The starting design is a nanobody modelled against a bacterial macro domain-containing protein.

Starting design: QVQLVESGGGLVQAGGSLRLSCAASGSLDDDSVMGWYRQAPGKQRELVAAIFFLRFAIYADSVKGRFTLSRDNAKNTVYLQMNSLKPEDTAVYYCNVIQDKAYWGQGTQVTVSS

Target: MERHTKIFVFGSNLAGRHGKGAALFARQYHGAINGKGEGFQGASYAIPTKNQKLESLPLEQIKEAANRFKAFAATHPEMLFQVTPIGCGLAGYVPVEIAPMFEGCPDNCELPDEFRKVLERQAFF

Predicted complex (target, then binder):
């Protein structure tokens, strides 16, 4: 029985200033790299949701970053990605706006319950 | 400027329950992360549970289904309800708050006897 590497997926800013909240948590405990605003870093993965001035990114830019995350996850089946509700804190978006970006996420991604519920409802309609 | 007051640790028989509390004083942002880590003898410190955005909790695989982290937002207090305790849950449990920096409690011993 092999242990899977668990990867903490968090919302970041483009400057990689991991100075508060989930980003600081990732930097201090999951190897996030100060100055690296996107991608795999240590035992974490950054999905940018804010720009360098800590203003929310447009949803299209967040979706592009989420797509890059899904592509990365698909090529690393040995990793287990624990996804937080990125963009749904101080970035000011709600799960109905963000969760659709994770549709079709690989099997090795654990999505927040809030996102799964949105995706389940949208599959009915 | 965040101070953490932990309570609820102790000795319990296997299969029993304990409830840990951690009250944070001072001003907390809505994006602060509160949670629990533990360190067992001879092991590295590990995340037990953490709650994000006042409502989203994550858990270590070893405690899923047995432990529940909840938050009383009015009191800035988190509770770790630990059910079906096993001897391998024996550890010092540390409350943690991540805001502008990391704040740690002094730790509370949980001992689960068989």
């Amino acid at each position: 029985m092999e242990r899977h590497t668990k990867i903490f997926v968090f919302g970041s800013n483009l400057a990689g200033r991991h100075g508060k909240g989930a980003a600081l948590f990732a930097r201090q405990y999951h190897g996030a790299i100060n100055g690296k605003g996107e991608g795999f870093q240590g035992a974490s993965y950054a999905i940018p949701t804010k720009n360098q001035k800590l203003e929310s990114l447009p949803l299209e830019q967040i979706k592009e970053a989420a797509n890059r995350f899904k592509a990365f996850a698909a090529t690393h089946p040995e990793m287990l990605f624990q996804v937080t509700p990125i963009g749904c804190g101080l970035a000011g978006y709600v799960p109905v706006e963000i969760a659709p970006m994770f549709e079709g996420c690989p099997d090795n991604c654990e999505l927040p319950d809030e996102f799964r519920k949105v995706l389940e409802r949208q599959a009915f309609f | 400027q965040v101070q953490l007051v932990e309570s609820g640790g102790g000795l319990v028989q296997a299969g029993g329950s304990l409830r840990l509390s951690c009250a944070a004083s001072g001003s907390l942002d809505d994006d602060s992360v509160m949670g629990w880590y533990r360190q067992a003898p001879g092991k590295q410190r590990e995340l037990v549970a953490a709650i994000f955005f006042l409502r989203f909790a994550i858990y270590a695989d070893s405690v899923k289904g047995r432990f529940t982290l909840s938050r009383d937002n009015a009191k800035n207090t988190v509770y770790l309800q630990m059910n079906s305790l096993k001897p391998e849950d024996t550890a010092v449990y540390y409350c943690n708050v991540i805001q502008d920096k990391a704040y740690w409690g002094q730790g509370t011993q949980v001992t689960v006897s068989s």

Numbering runs sequentially along each chain, not by an antibody scheme. In the binder's CDR2, F52 nestles among target F8, A22 and F25, while F53 and F56 cover the target loop around P85. CDR3 residue I98 lies against helical target residues L24, F25 and Y29. All structures and outcomes here come from computation, not from experiment.

Each candidate is compared with the parent sequence, the best design so far.

## Candidate 1

Problem: What does L54→R + A102→V do?

Solution: The modelled interface improves, and both mutations are kept. V102 rests on target Q28, which alanine only grazed, and binder D31 gains a salt bridge to target K50. Position 54 makes no lasting contact either way, but neither mutation can be credited alone.

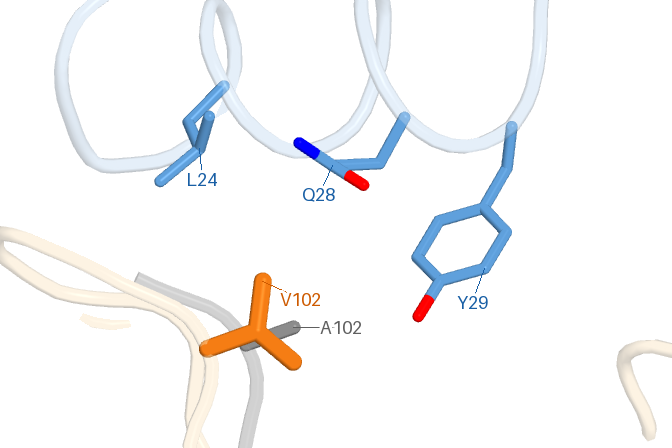
A102→V beside target L24, Q28 and Y29, with the old side chain gray, the new one orange and target residues blue. Dashes in these pictures mark polar contacts in a single prediction; only those that persist from model to model count as bonds in the text.

## Candidate 2

Problem: How does I58→M + I98→L fare?

Solution: It is a poorer predicted binder and is dropped. M58 loses target F25, and L98 trades target Y29 for Q28. Binder Q99 also loses its backbone hydrogen bond to target G21, so leucine's different branching may displace CDR3.

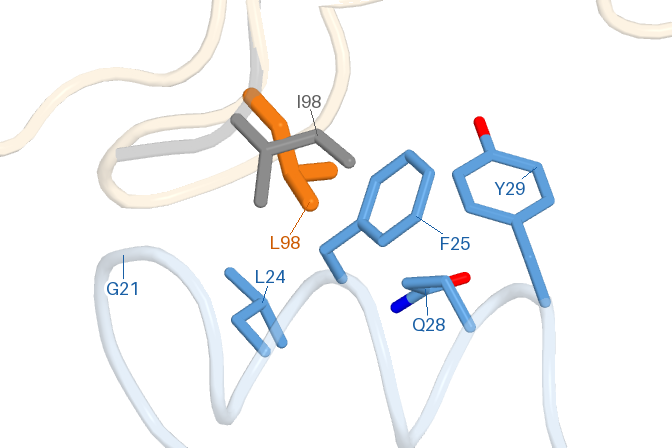
I98→L near target G21, L24, F25, Q28 and Y29.

## Candidate 3

Problem: What follows from F52→Y + Y59→L?

Solution: The pair is expected to reduce affinity, so the parent sequence stands. Residue 52 leaves target F8, A22 and F25 for T84 and P85, perhaps because a hydroxyl suits that nonpolar pocket poorly. Residue 59 loses only a glancing contact with target K6.

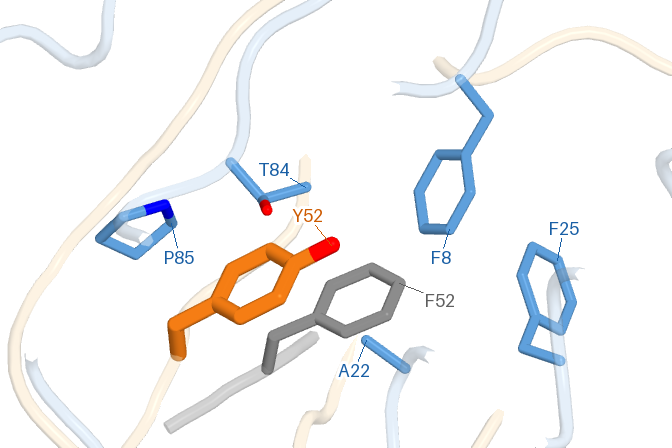
F52→Y with target F8, A22, F25, T84 and P85.

## Candidate 4

Problem: What is the effect of D29→T + F52→R?

Solution: The modelled interface deteriorates sharply, and both are discarded. No reliable binding position emerges. Plausibly, arginine puts a charge into the hydrophobic pocket while threonine forfeits the salt bridge to target K20.

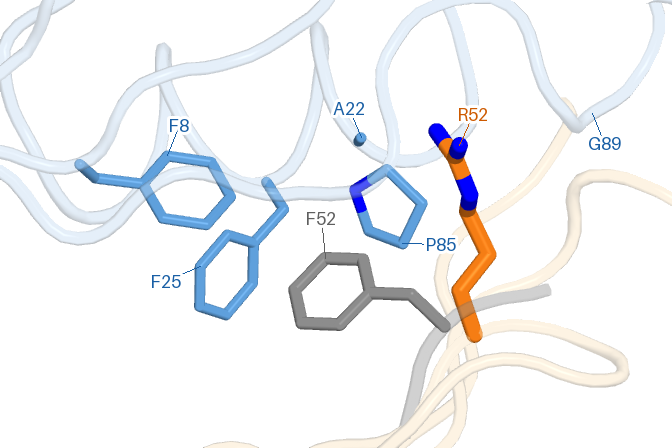
F52→R laid onto the earlier design's pose, near target F8, A22 and F25.

## Candidate 5

Problem: How does F53→V + F56→Y compare?

Solution: It is a better predicted binder and becomes the parent sequence. V53 keeps target P85 and G89 but releases C88, while Y56 retains target T84, P85 and P112. Binder R54 now reaches target C88, P95 and E114, possibly using room left by the smaller valine, although binder D31 and R55 lose their salt bridges.

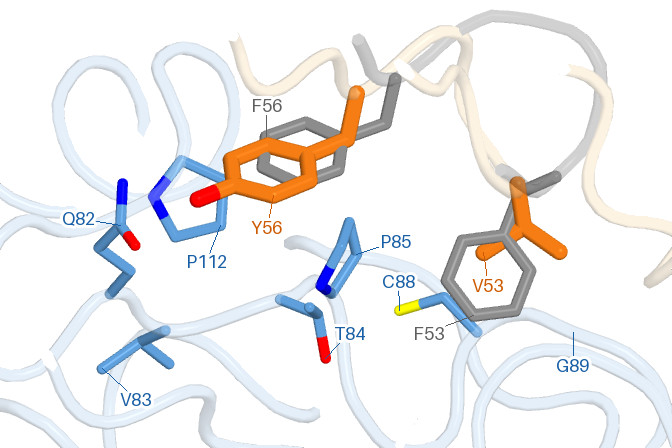
F53→V + F56→Y around target T84, P85, C88, G89 and P112.

## Candidate 6

Problem: What comes of I58→M + Q99→D?

Solution: These mutations are expected to enhance affinity and are carried forward. Flexible M58 exchanges target F25 for F8, and binder V102 adds target L24. D99 preserves the hydrogen bond to target G21, which runs through the backbone. These small changes do not reveal which mutation matters.

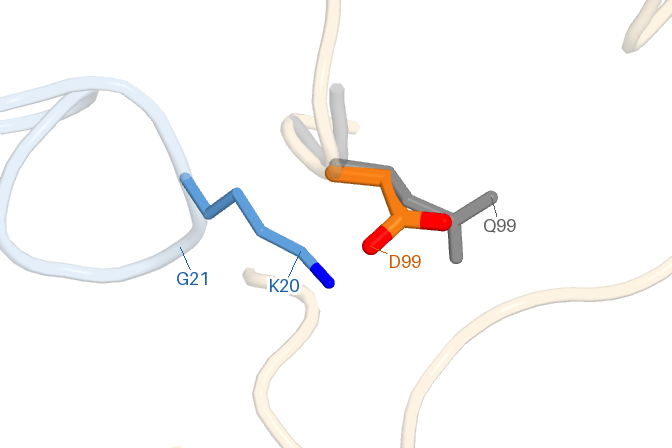
Q99→D beside target K20 and G21.

## Candidate 7

Problem: What does F52→I + V102→D do?

Solution: It is expected to hurt and is set aside. I52 meets the same target residues but may fill the pocket less fully than a ring. D102 hydrogen-bonds to target Y29, yet loses L24 and brings charge to a largely nonpolar surface.

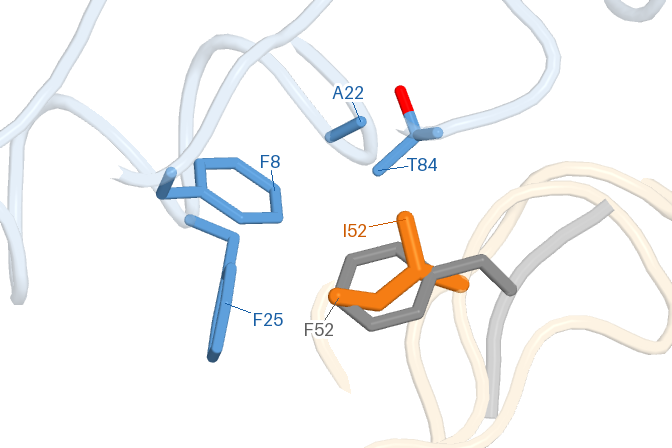
F52→I among target F8, A22, F25 and T84.

## Candidate 8

Problem: How does R54→G + D100→H fare?

Solution: This is a far poorer predicted binder, and it is rejected. In the parent sequence, R54 lies along target P85, C88 and P95 and pairs with E114, which glycine cannot do without a side chain. H100 merely brushes target K20, a positive residue that probably prefers the former aspartate.

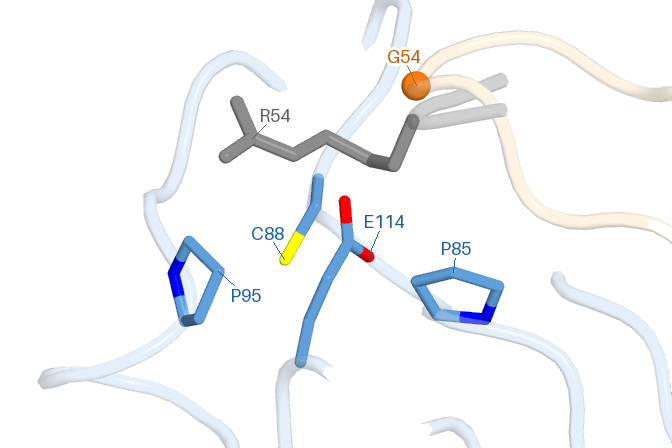
R54→G with target P85, C88, P95 and E114.

## Candidate 9

Problem: What happens with V33→H + F52→M?

Solution: The modelled interface deteriorates greatly, so neither stays. The binder shifts, with M52 leaving the pocket for target T84 and P85, and H33 touching target A22 instead of F25. Added bulk at 33 and the missing ring at 52 could both contribute.

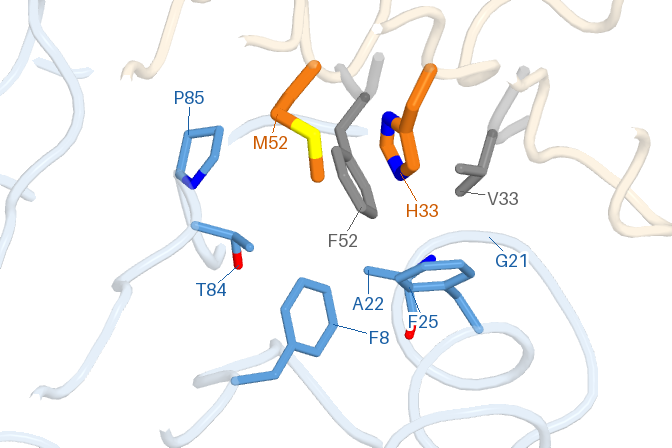
V33→H + F52→M near target F8, A22, F25, T84 and P85.

## Candidate 10

Problem: What follows from V53→L + R54→N?

Solution: The pair is expected to reduce affinity substantially and is dropped. L53 adds target C88, but short, neutral N54 loses all of arginine's contacts. Binder R55 takes over the salt bridge to target E114, suggesting that this charge pairing alone cannot replace R54.

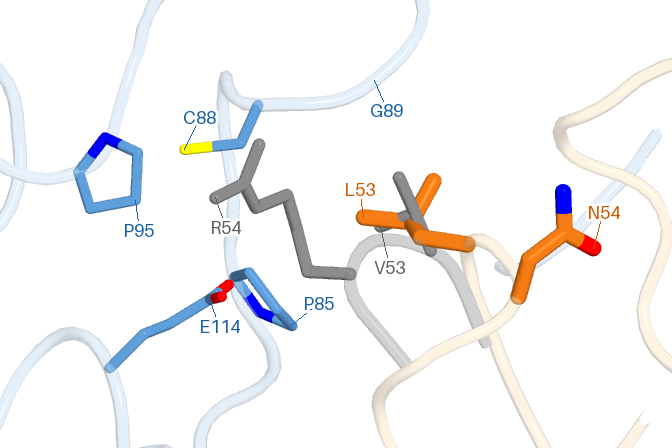
V53→L + R54→N beside target P85, C88, P95 and E114.

## Candidate 11

Problem: How does D29→E + Y56→G compare?

Solution: It is expected to hurt badly, and the parent sequence stands. The binder cannot be placed with confidence. Since glutamate retains the charge that faced target K20, the likelier cause is removing the ring that covered target T84, P85 and P112.

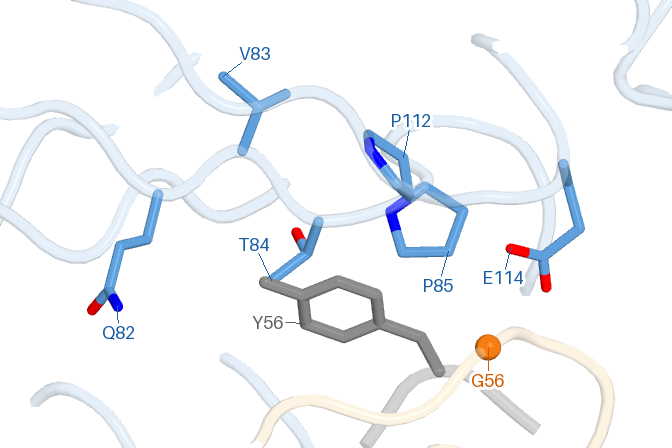
Y56→G with target T84, P85 and P112.

## Candidate 12

Problem: What is the effect of A57→I + I98→L?

Solution: The result is a poorer predicted binder, which is not kept. Residue 57 stays unengaged, and L98 retains target L24, F25 and Y29. However, the backbone bond from binder residue 99 to target G21 disappears, as in candidate 2, which points toward the shared leucine.

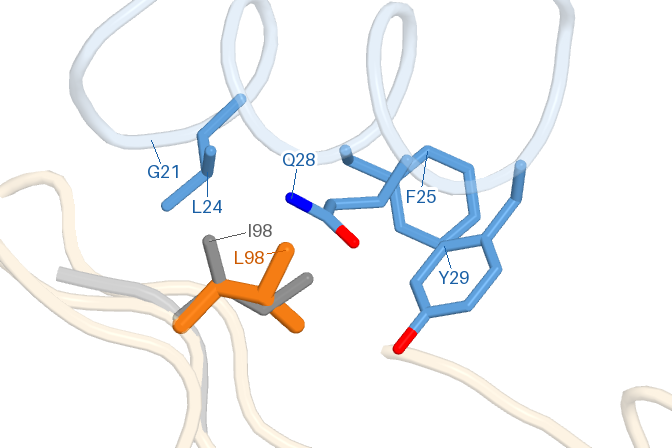
I98→L against target G21, L24, F25 and Y29.

## Candidate 13

Problem: What comes of V33→T + V53→F?

Solution: The modelled interface improves, giving a new parent sequence. The more polar T33 releases target G21 and F25, while F53 regains target C88. The binder shifts: its F52 moves from target F8 toward T84, its Y37 from target Y29 to F25, and its E46 forms a salt bridge with target K6. The benefit may come from this repositioning as a whole.

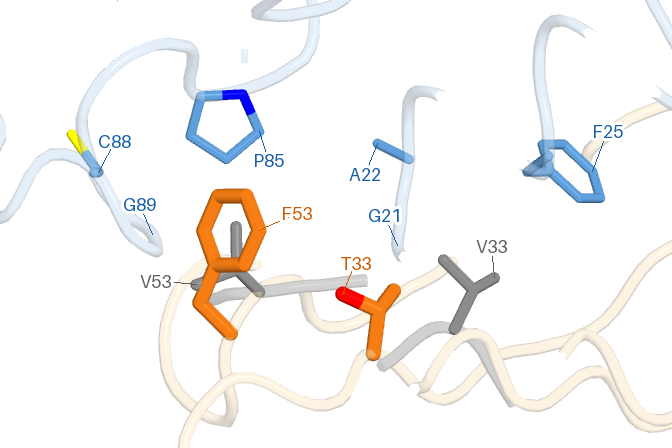
V33→T + V53→F near target G21, F25, P85, C88 and G89.

## Candidate 14

Problem: What does F53→V + I98→V do?

Solution: It is expected to reduce affinity greatly and is discarded. No dependable arrangement is found. Shrinking both side chains may loosen the hold on target C88 and F25 together, although V53 was acceptable in the earlier orientation.

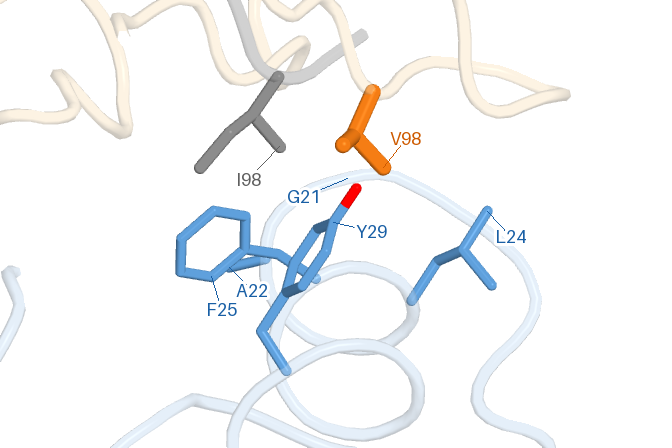
I98→V beside target G21, L24, F25 and Y29.

## Candidate 15

Problem: How does T33→V + R55→T fare?

Solution: It is a much poorer predicted binder, so the parent sequence remains. V33 regains target G21 and F25, and T55 hydrogen-bonds to target E114. The binder slides back toward its earlier orientation, losing the salt bridge to target K6, which suggests that residue 33 helps set the pose.

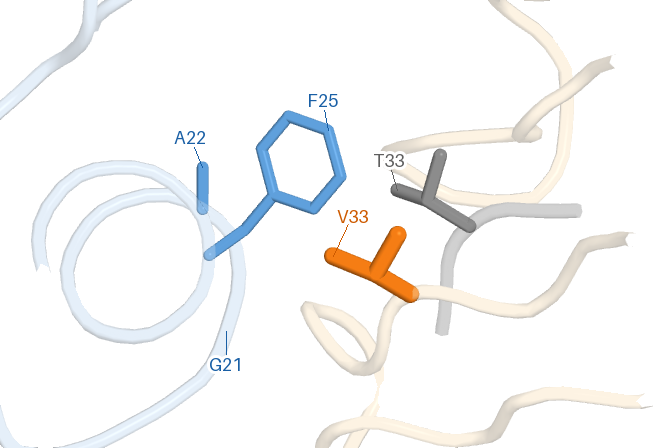
T33→V with target G21, A22 and F25.

## Candidate 16

Problem: What happens with F53→P + A57→M?

Solution: The modelled interface deteriorates severely, and both are rejected. M57 keeps the backbone bond to target D113 and adds one to E114. Proline, however, gives up target P85, C88 and G89, and that lost cover probably outweighs the extra bond.

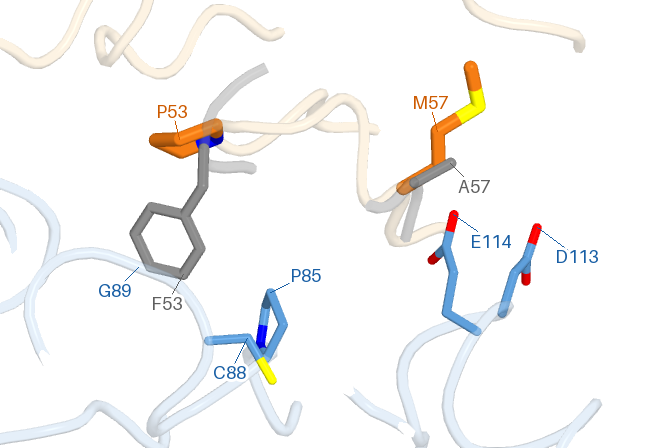
F53→P + A57→M near target P85, C88, G89, D113 and E114.

## Candidate 17

Problem: What follows from F52→I + F53→L?

Solution: This pair is expected to hurt considerably and is dropped. I52 returns to the pocket of target F8, A22 and F25, L53 holds only target P85, and the shifted binder loses its salt bridge to target K6. Branched aliphatic side chains seem unable to replace the two flat rings.

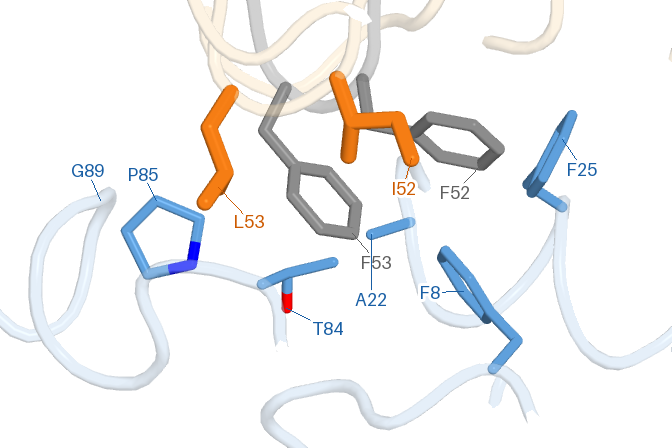
F52→I + F53→L, with the old binder laid onto the new pose, near target F8, F25, T84 and P85.

## What the target wants

The best design is candidate 13, a far better predicted binder than the start, with a confidently modelled interface. It carries V33→T + L54→R + F56→Y + I58→M + Q99→D + A102→V.

Final design: QVQLVESGGGLVQAGGSLRLSCAASGSLDDDSTMGWYRQAPGKQRELVAAIFFRRYAMYADSVKGRFTLSRDNAKNTVYLQMNSLKPEDTAVYYCNVIDDKVYWGQGTQVTVSS

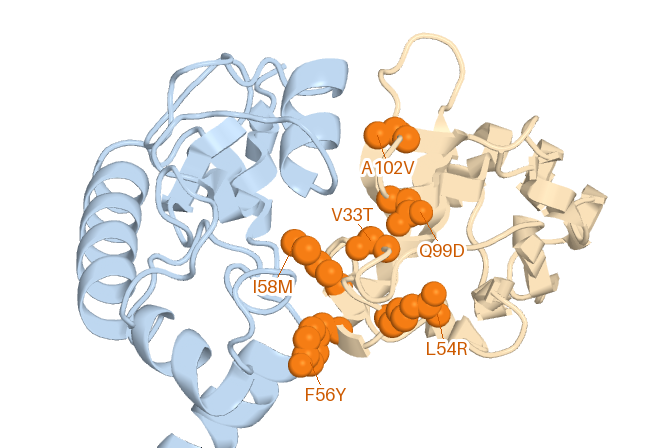
The whole final complex, with the target pale blue, the binder pale orange and side chains that differ from the start as orange spheres.

The predictions favor an aromatic CDR2, with F52, F53 and Y56 gathered around target P85 and its loop. Beside them, binder M58 lies on target Q82, V83, E110 and P112, and the backbone of binder A57 bonds to target D113. The target helix bearing F25 and Y29 suits the binder's hydrophobic and aromatic Y37, I98, V102 and W104. Isoleucine appears preferable to leucine at 98, preserving the neighbouring backbone bond to target G21.

Threonine at 33 accompanies the favored orientation, in which binder E46 pairs with target K6. The long, positive R54 appears valuable in the earlier orientation, though it is not among the final contacts.

Because mutations come in pairs, individual preferences remain inferences. With that caution, the predictions favor keeping phenylalanine at 52 and avoiding proline at 53, short side chains at 54, glycine at 56 and negative charge at 102.